Notebook: single and grouped replacements in a small binder for a ferrous iron transport protein A

The target is ferrous iron transport protein A from a Bacillota bacterium; the stretch used here may be one domain of it. Proteins of this family are associated with bacterial uptake of ferrous iron. Every structure and every verdict on binding below is computed, and nothing has been measured.

Target sequence: MAGRSYKTEKVVSLAALSPWEKGIILRLPEDWLLVRRLAACGLLPGVEVVVQRRQPAYIIQAGAARIALDRRTAAGIMVLTGGEQ

The binder is a minibinder of 64 residues, built largely from helices.

Starting design: MAEFSIEEIVDLLSEEVILSMSRDSLERVYRIFDKYMKKNPRPKKKFRKKFRLIKRLLREMEEQ

Co-folded model of the target and the binder:
């Protein structure tokens, strides 16, 4: 009877993740220059990220890298979250 | 809060993205595709192709 909770998969903004929540990047903002900078930091579609902190800046863990994003940039990144975690 | 359907989520996962995913991420995505396939007896060819790719990648990673 005891089972792990299953959370519905959903797509949310990276800015909406709580600390220590995980997500898979599905889409980056449409600004090509911003995309290039995010990609150079290792933030690409398919990469799993963890939000470590939301204030004063979003601190994102992606593999071994920690990246600081402002709220506007984080809000423009769509991530898949949920499921069995 | 925008909620995406399973079909929309599957559509956002391009083959290029799938090829770049870690094992853990592929396992999560596999479950999403599996739900979609079970609910759709006649899935679009592009989604069937993506699901086959996901399964192949997971199998290959298991062998390493």
């Amino acid at each position: 009877m005891a089972g792990r909770s299953y959370k519905t998969e959903k797509v949310v903004s990276l800015a909406a993740l709580s600390p220590w929540e995980k997500g898979i990047i599905l889409r980056l903002p449409e600004d090509w220059l911003l995309v290039r900078r995010l990609a150079a930091c290792g933030l690409l579609p398919g990469v799993e990220v963890v939000v470590q902190r939301r204030q004063p800046a979003y601190i994102i863990q992606a593999g071994a890298a920690r990246i600081a994003l402002d709220r506007r940039t984080a809000a423009g990144i769509m991530v898949l979250t949920g499921g069995e975690q | 809060m925008a909620e995406f359907s399973i079909e929309e989520i599957v559509d956002l996962l391009s083959e290029e993205v799938i090829l770049s995913m870690s094992r853990d991420s592929l396992e999560r995505v596999y479950r999403i595709f599996d739900k979609y396939m079970k609910k759709n007896p006649r899935p679009k060819k592009k989604f069937r192709k993506k699901f086959r790719l996901i399964k192949r990648l997971l199998r290959e990673m298991e062998e390493q």

For this starting design the model gives no placement on the target that can be trusted, so no contact can be assigned to any of its side chains. Each mutant is compared with the running best, which at first is this design.

1. L13D, V17I and S25L go in together. Note: with these replacements in place, the binder is predicted to bind the target worse. Residue 13 lies in a loop, 17 in the second helix and 25 in the third. Neither the old side chains nor Asp13, Ile17 and Leu25 have a reliable position against the target, so contacts cannot explain the drop or divide it among the three. The running best stays as it was.

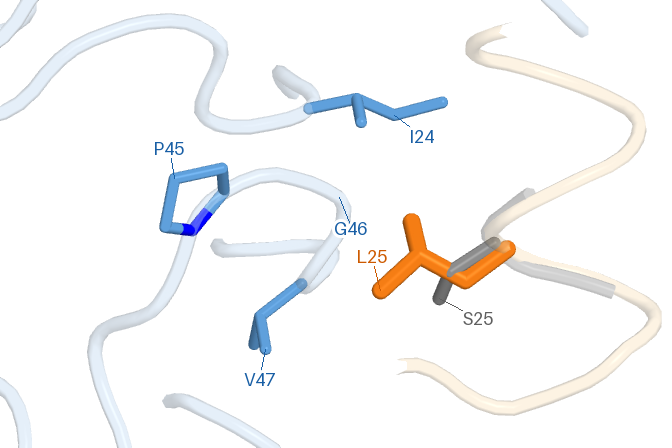
Close-up of S25L, with the old side chain in gray, the new one in orange and target residues Ile24, Pro45, Gly46 and Val47 in blue; the old binder is laid onto the new pose. Here and below, any dashes link polar atoms that lie close in one sampled model; the discussion ignores those that don't recur across predictions.

2. The next mutant carries L13E, S20T and K35R. Its predicted affinity, set against the running best, comes out behind. Glu13 brings a negative charge to the loop, Thr20 keeps a short hydroxyl side chain in the second helix, and Arg35 keeps a positive charge in the third. As before, no trustworthy pose exists on either side of the comparison, so the cause stays open. None of the three is kept.

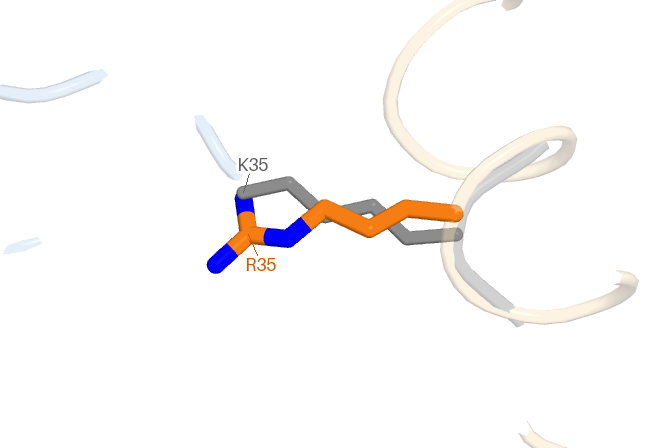
Close-up of K35R, with the old binder laid onto the new pose and no target residue near enough to be drawn.

3. S20N is tried alone. The model expects binding to rise, and by a large margin. Ser20, in the second helix, had no dependable contact; the side chain of Asn20 now hydrogen-bonds to the backbone of the target's Pro45, in a pose the model trusts. A likely reason is that the amide of Asn is longer than the hydroxyl of Ser and still polar, so it can reach a backbone partner. S20N is carried forward.

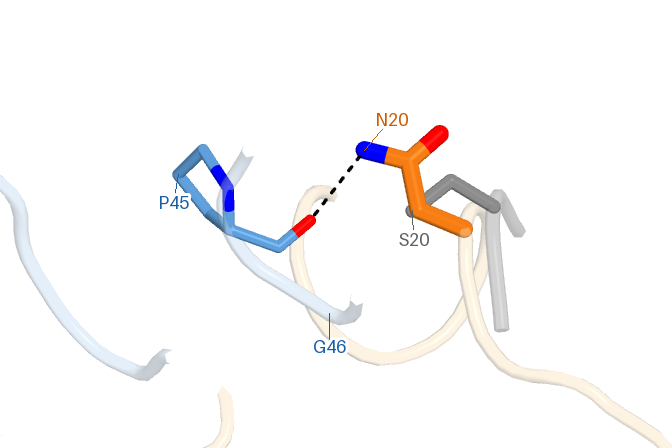
Close-up of S20N beside target residues Pro45 and Gly46.

4. R28Y, R31Q and I32Y change three positions of the third helix. By prediction, this mutant should bind the target far less tightly than the running best. Before, binder Arg28 lightly touches the target's Ile24, Leu80, Thr81 and Gly82, Arg31 forms a salt bridge with Glu84, and Ile32 rests against Glu9. Afterwards none of these contacts can be placed with confidence. Gln31 has no charge to offer Glu84, which may contribute, but the three effects cannot be separated. The running best is unchanged.

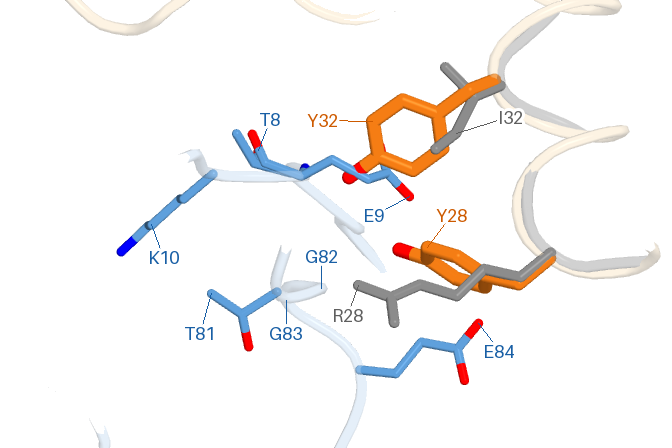
Close-up of R28Y and I32Y, laid onto the earlier design's pose, with target residues Thr8, Glu9, Lys10, Thr81, Gly82, Gly83 and Glu84.

5. The binder is changed by E16V, V17Q and R28F. What follows for binding, as modelled, is severe impairment. In the running best, Glu16 and Val17 of the second helix both lie against the target's Pro45, and Val17 also covers Leu26 and Gly46; Arg28 makes its light contacts from the third helix. The mutant has no reliable pose. Polar Gln17 is probably a poor match for Leu26 and Pro45, though the blame cannot be assigned to it alone. All three replacements are dropped.

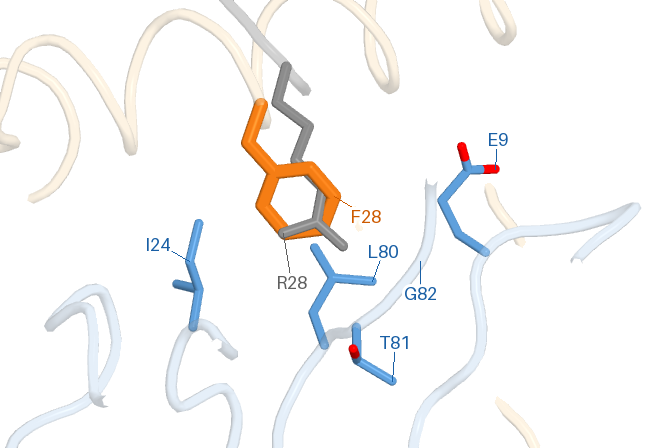
Close-up of R28F with target residues Glu9, Ile24, Leu80, Thr81 and Gly82.

6. V17A vs. the running best: far stronger, by prediction. Ala17 keeps its contact with the target's Pro45 but gives up Leu26 and Gly46. Binder Leu13 takes over at Leu26, while Met21 leaves Ile24 and Lys35 loses its salt bridge with Glu9. The list of contacts does not grow, so it does not account for the gain by itself; one inference is that a smaller side chain lets this crowded stretch sit better. V17A is carried forward.

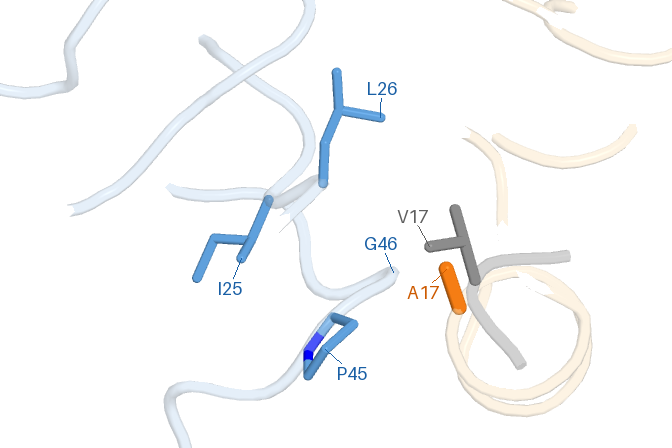
Close-up of V17A with target residues Ile25, Leu26, Pro45 and Gly46.

7. L13I and M37L are made together. With both in place, the binder is predicted to bind the target better. Residue 13, in the loop, touches the target's Leu26 both as Leu and as Ile, while neighboring Leu12 lets go of that same residue. Residue 37, in the third helix, has no lasting contact before or after. Both replacements swap one greasy side chain for another, and the contacts do not show where the improvement comes from. Both are kept.

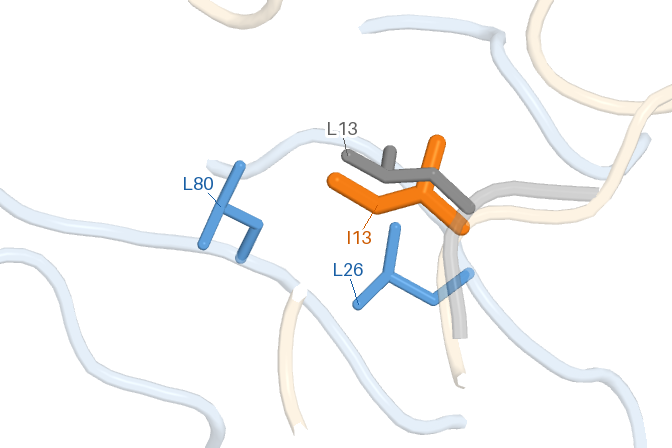
Close-up of L13I with target residues Leu26 and Leu80.

8. I9A trims a side chain in the first helix. The predicted affinity of this mutant, set against the running best, comes out far behind. Ile9 lies along the target's Glu9; Ala9 manages only a slight touch on Val11. Binder Leu12 also loses Met78, and a new contact between binder Glu3 and the target's Lys10 does not make up for it. The likely reason is lost greasy surface, since Ala is much smaller than Ile. Ile9 stays.

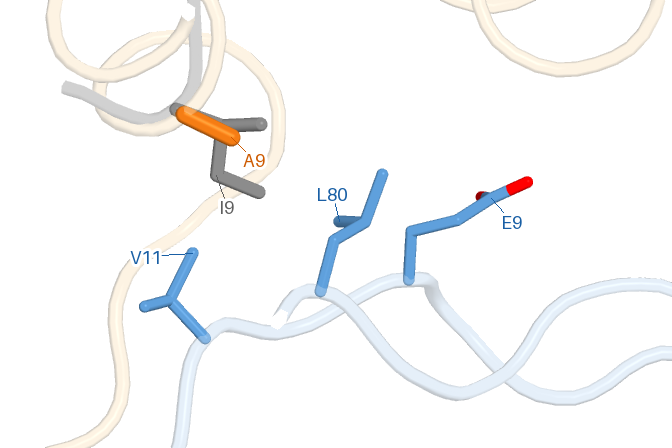
Close-up of I9A with target residues Glu9, Val11 and Leu80.

9. F4Y adds a hydroxyl to an aromatic ring near the start of the chain. The model expects binding to hold. Phe4 sits against the target's Val11 and Met78, and Tyr4 does exactly the same. The ring probably does the work here, with the added hydroxyl neither helping nor hurting. The running best keeps Phe4.

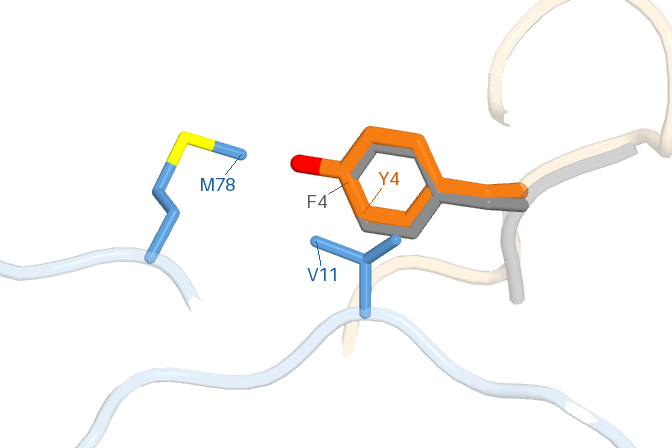
Close-up of F4Y with target residues Val11 and Met78.

10. E16L and I32N are paired. By prediction, this mutant should bind the target far less tightly than the running best. Leu16 holds the contact with the target's Pro45 that Glu16 had. Ile32 covers Glu9 and Leu80, whereas Asn32 has only a hydrogen bond to Glu9. Binder Arg28 gains a salt bridge with Glu48, which does not rescue the result. The loss of greasy contact with Leu80 is a plausible cause, but the pair is not separated. Neither replacement is kept.

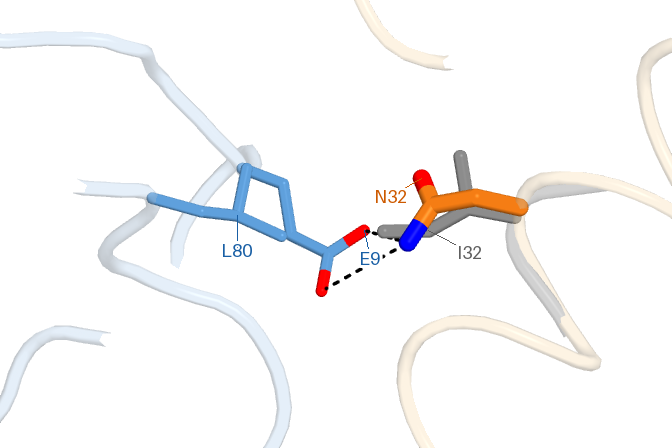
Close-up of I32N with target residues Glu9 and Leu80.

11. The binder is changed by Y36F. What follows for binding is, by prediction, no net effect. Residue 36 is in the third helix and has no lasting contact with the target either as Tyr or as Phe. Removing a hydroxyl that touches nothing on the target would be expected to matter little. Tyr36 stays in the running best.

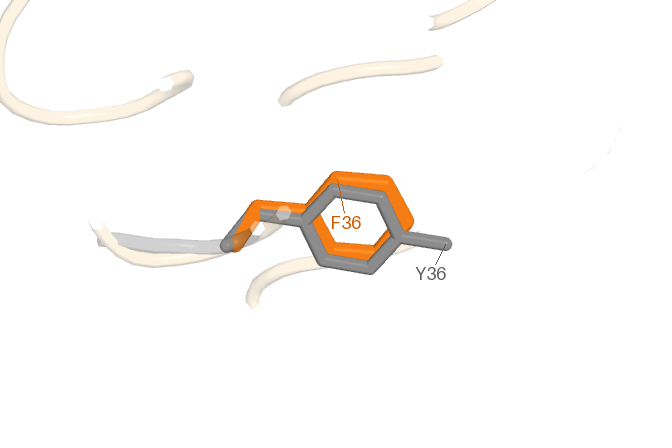
Close-up of Y36F, with no target residue near enough to be drawn.

12. F4Y and A17V, tried together, vs. the running best: weaker, by prediction. Tyr4 keeps the target's Val11 but loses Met78. Val17 regains Leu26 and Gly46 alongside Pro45, and Met21 returns to Ile24, while Leu12 drops Arg27. More contacts at residue 17 thus do not mean better predicted binding. As F4Y alone is neutral in mutant 9, the bulkier Val17 is the likelier cause, in line with mutant 6, though the combination itself could matter. Phe4 and Ala17 remain.

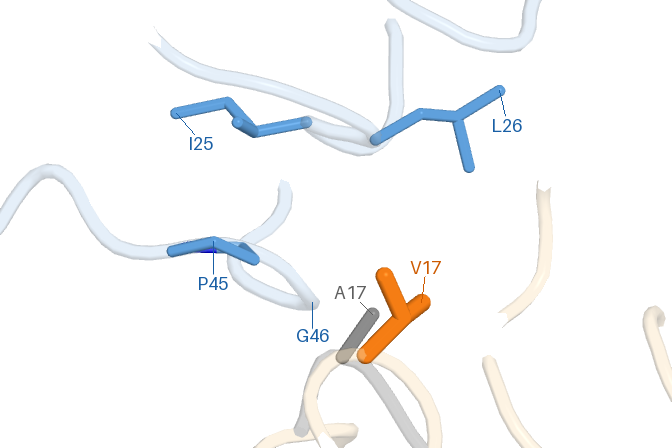
Close-up of A17V with target residues Ile25, Leu26, Pro45 and Gly46.

13. A17E, V29K and R31T are introduced together. With them in place, the binder is predicted to bind the target far worse. Beforehand Ala17 sits on the target's Pro45, Val29 brushes Leu80 and Arg31 brushes Glu84. Afterwards no dependable pose remains. Two of the changes put a charged side chain where a greasy one faced a largely greasy neighbor, which probably costs binding, but no single replacement can be singled out. The running best stands.

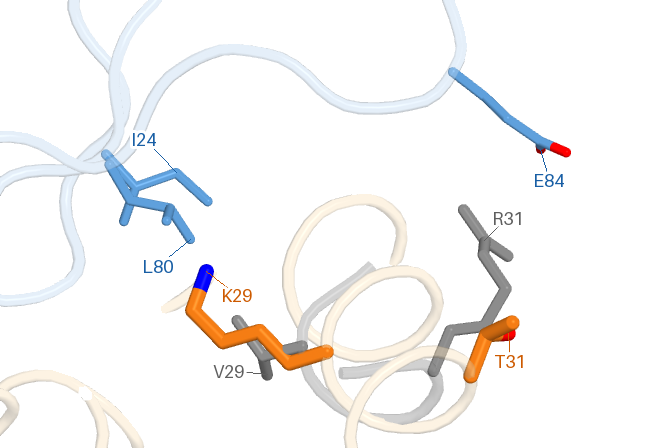
Close-up of V29K and R31T, laid onto the earlier design's pose, with target residues Ile24, Leu80 and Glu84.

14. D11R, N20Q and I32M form the next mutant. Its predicted affinity, set against the running best, comes out far behind. Asp11 loses its slight touch on the target's Arg27. Gln20 still lies on Gly46 but no longer hydrogen-bonds to the backbone of Pro45. Met32 keeps both Glu9 and Leu80. Elsewhere Leu12 leaves Arg27, Glu16 leaves Pro45 and Arg28 loses its salt bridge with Glu9, while Ile9 gains Val11. The lost hydrogen bond may be part of the reason; the shares are unknown. Nothing is carried forward.

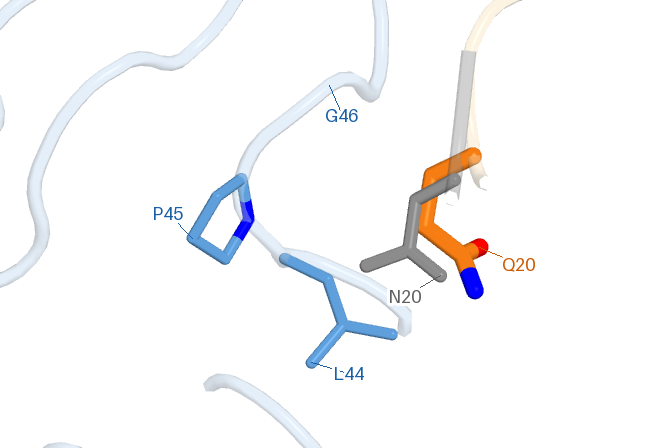
Close-up of N20Q with target residues Leu44, Pro45 and Gly46.

15. A17Y puts a large aromatic ring in the second helix. The model expects binding to fall steeply. Ala17 rests on the target's Pro45; with Tyr17 the model no longer finds a pose it trusts. This is a lone replacement, so the effect belongs to residue 17, and the likely reason is size: the ring is far bulkier than the methyl group it replaces. Ala17 stays.

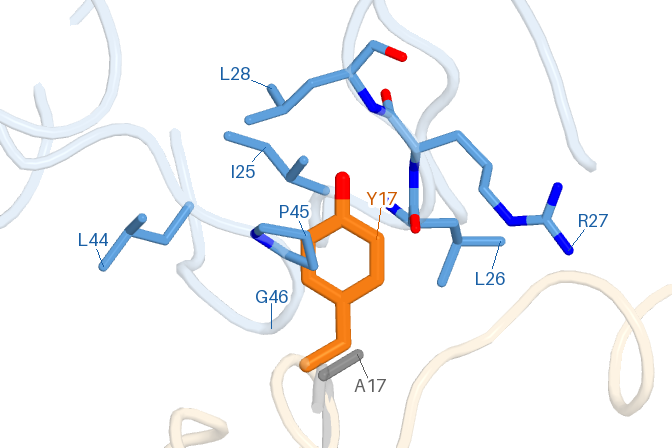
Close-up of A17Y, laid onto the earlier design's pose, with target residues Ile25, Leu26, Arg27, Leu28, Leu44, Pro45 and Gly46.

16. S5T alters a loop residue near the start of the chain. By prediction, this mutant should bind the target as well as the running best. Neither Ser5 nor Thr5 has a lasting contact with the target, and the two side chains are alike in polarity, so little change is expected. Ser5 is retained.

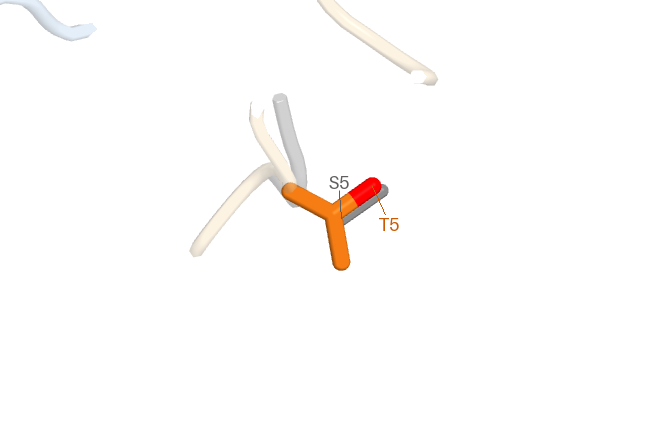
Close-up of S5T, with no target residue near enough to be drawn.

17. The binder is changed by R23Y. What follows for binding is no net effect, as far as the model can tell. Residue 23 opens the third helix and has no lasting contact as Arg or as Tyr. Even a swap of charge for an aromatic ring seems to matter little where the target is out of reach. Arg23 is retained.

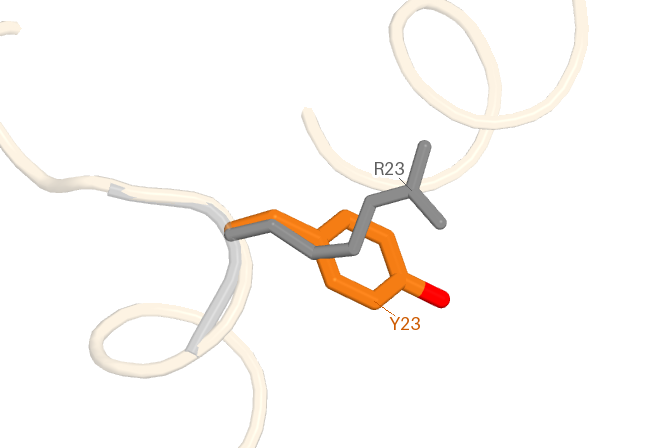
Close-up of R23Y, with no target residue near enough to be drawn.

18. E16D, R28F and R31H vs. the running best: stronger, by prediction. Asp16 only grazes the target's Pro45, where Glu16 sat firmly. Arg28 gives up a salt bridge with Glu9 and hydrogen bonds to the backbone of Thr81 and Gly82; Phe28 instead covers Tyr6, Glu9, Leu80, Thr81, Gly82 and Gly83. His31 trades a slight touch on Glu84 for contact with Tyr6. Binder Asp24 and Glu27 gain salt bridges with Arg4, and Ile9 reaches Val11. The broad aromatic contact of Phe28 is a plausible source of the gain, but the three are not tested apart. All three are carried forward.

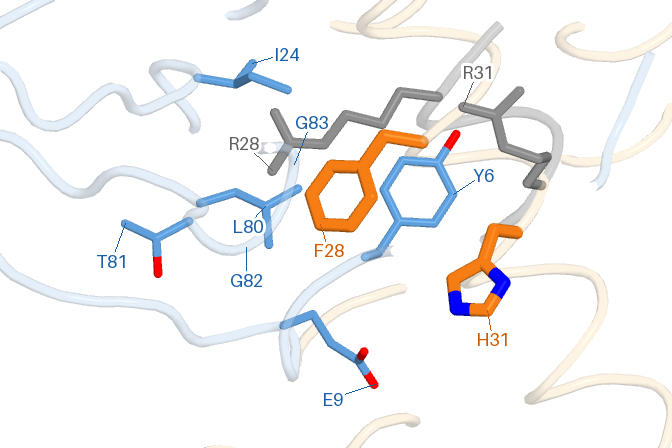
Close-up of R28F and R31H with target residues Tyr6, Glu9, Ile24, Leu80, Thr81, Gly82 and Gly83.

The last running best is the overall best, and is predicted to bind far better than the starting design. It carries L13I, E16D, V17A, S20N, R28F, R31H and M37L.

Final design: MAEFSIEEIVDLISEDAILNMSRDSLEFVYHIFDKYLKKNPRPKKKFRKKFRLIKRLLREMEEQ

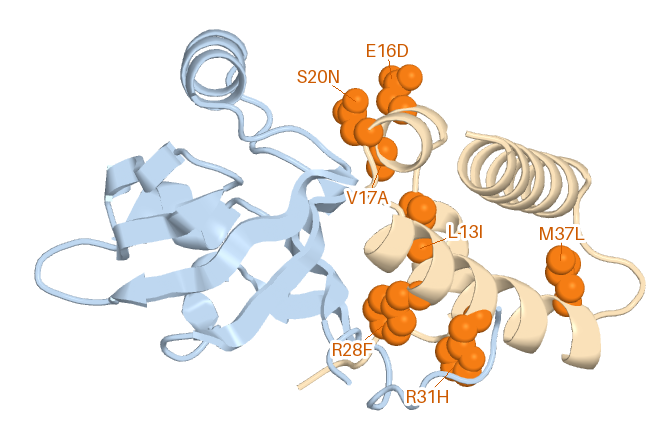
The whole final complex, with the target in pale blue, the binder in pale orange and the side chains that differ from the start as orange spheres.

What this target wants, as far as the predictions go, is a greasy core with a few well-placed polar contacts. In the first helix and the loops beside it, binder Phe4, Ile9, Leu12 and Ile13 cover the target's Val11, Leu26 and Met78. An aromatic ring suits position 4, and position 9 needs more bulk than Ala. Ile is favored at 13, though it arrived together with M37L.

The second helix meets Pro45 and Gly46. Position 17 favors a small side chain: Ala beats Val, Tyr alone is ruinous, and Gln and Glu appear only in groups that fail. At position 20 the predictions favor Asn, whose side chain bonds to the backbone of Pro45; Thr and Gln do worse, but always in company.

In the third helix, Phe28 and His31 lie against the target's Tyr6, and Phe28 also spans Leu80 to Gly83. This advice depends on context, because R28F also occurs in a failed group, made while Val17 was still the running best's residue. Ile32 sits well on Glu9 and Leu80; Tyr, Asn and Met there all belong to losing groups. Opposite charges help frame the site, with binder Asp24 and Glu27 facing Arg4 and Lys35 facing Glu9.

The predictions advise against bulk at 17 and against trimming Ile9, and they give reason for caution about polar or charged side chains facing Leu26, Pro45 or Leu80. Positions 5, 23 and 36, which do not touch the target, tolerate the single replacements tried and offer little to gain.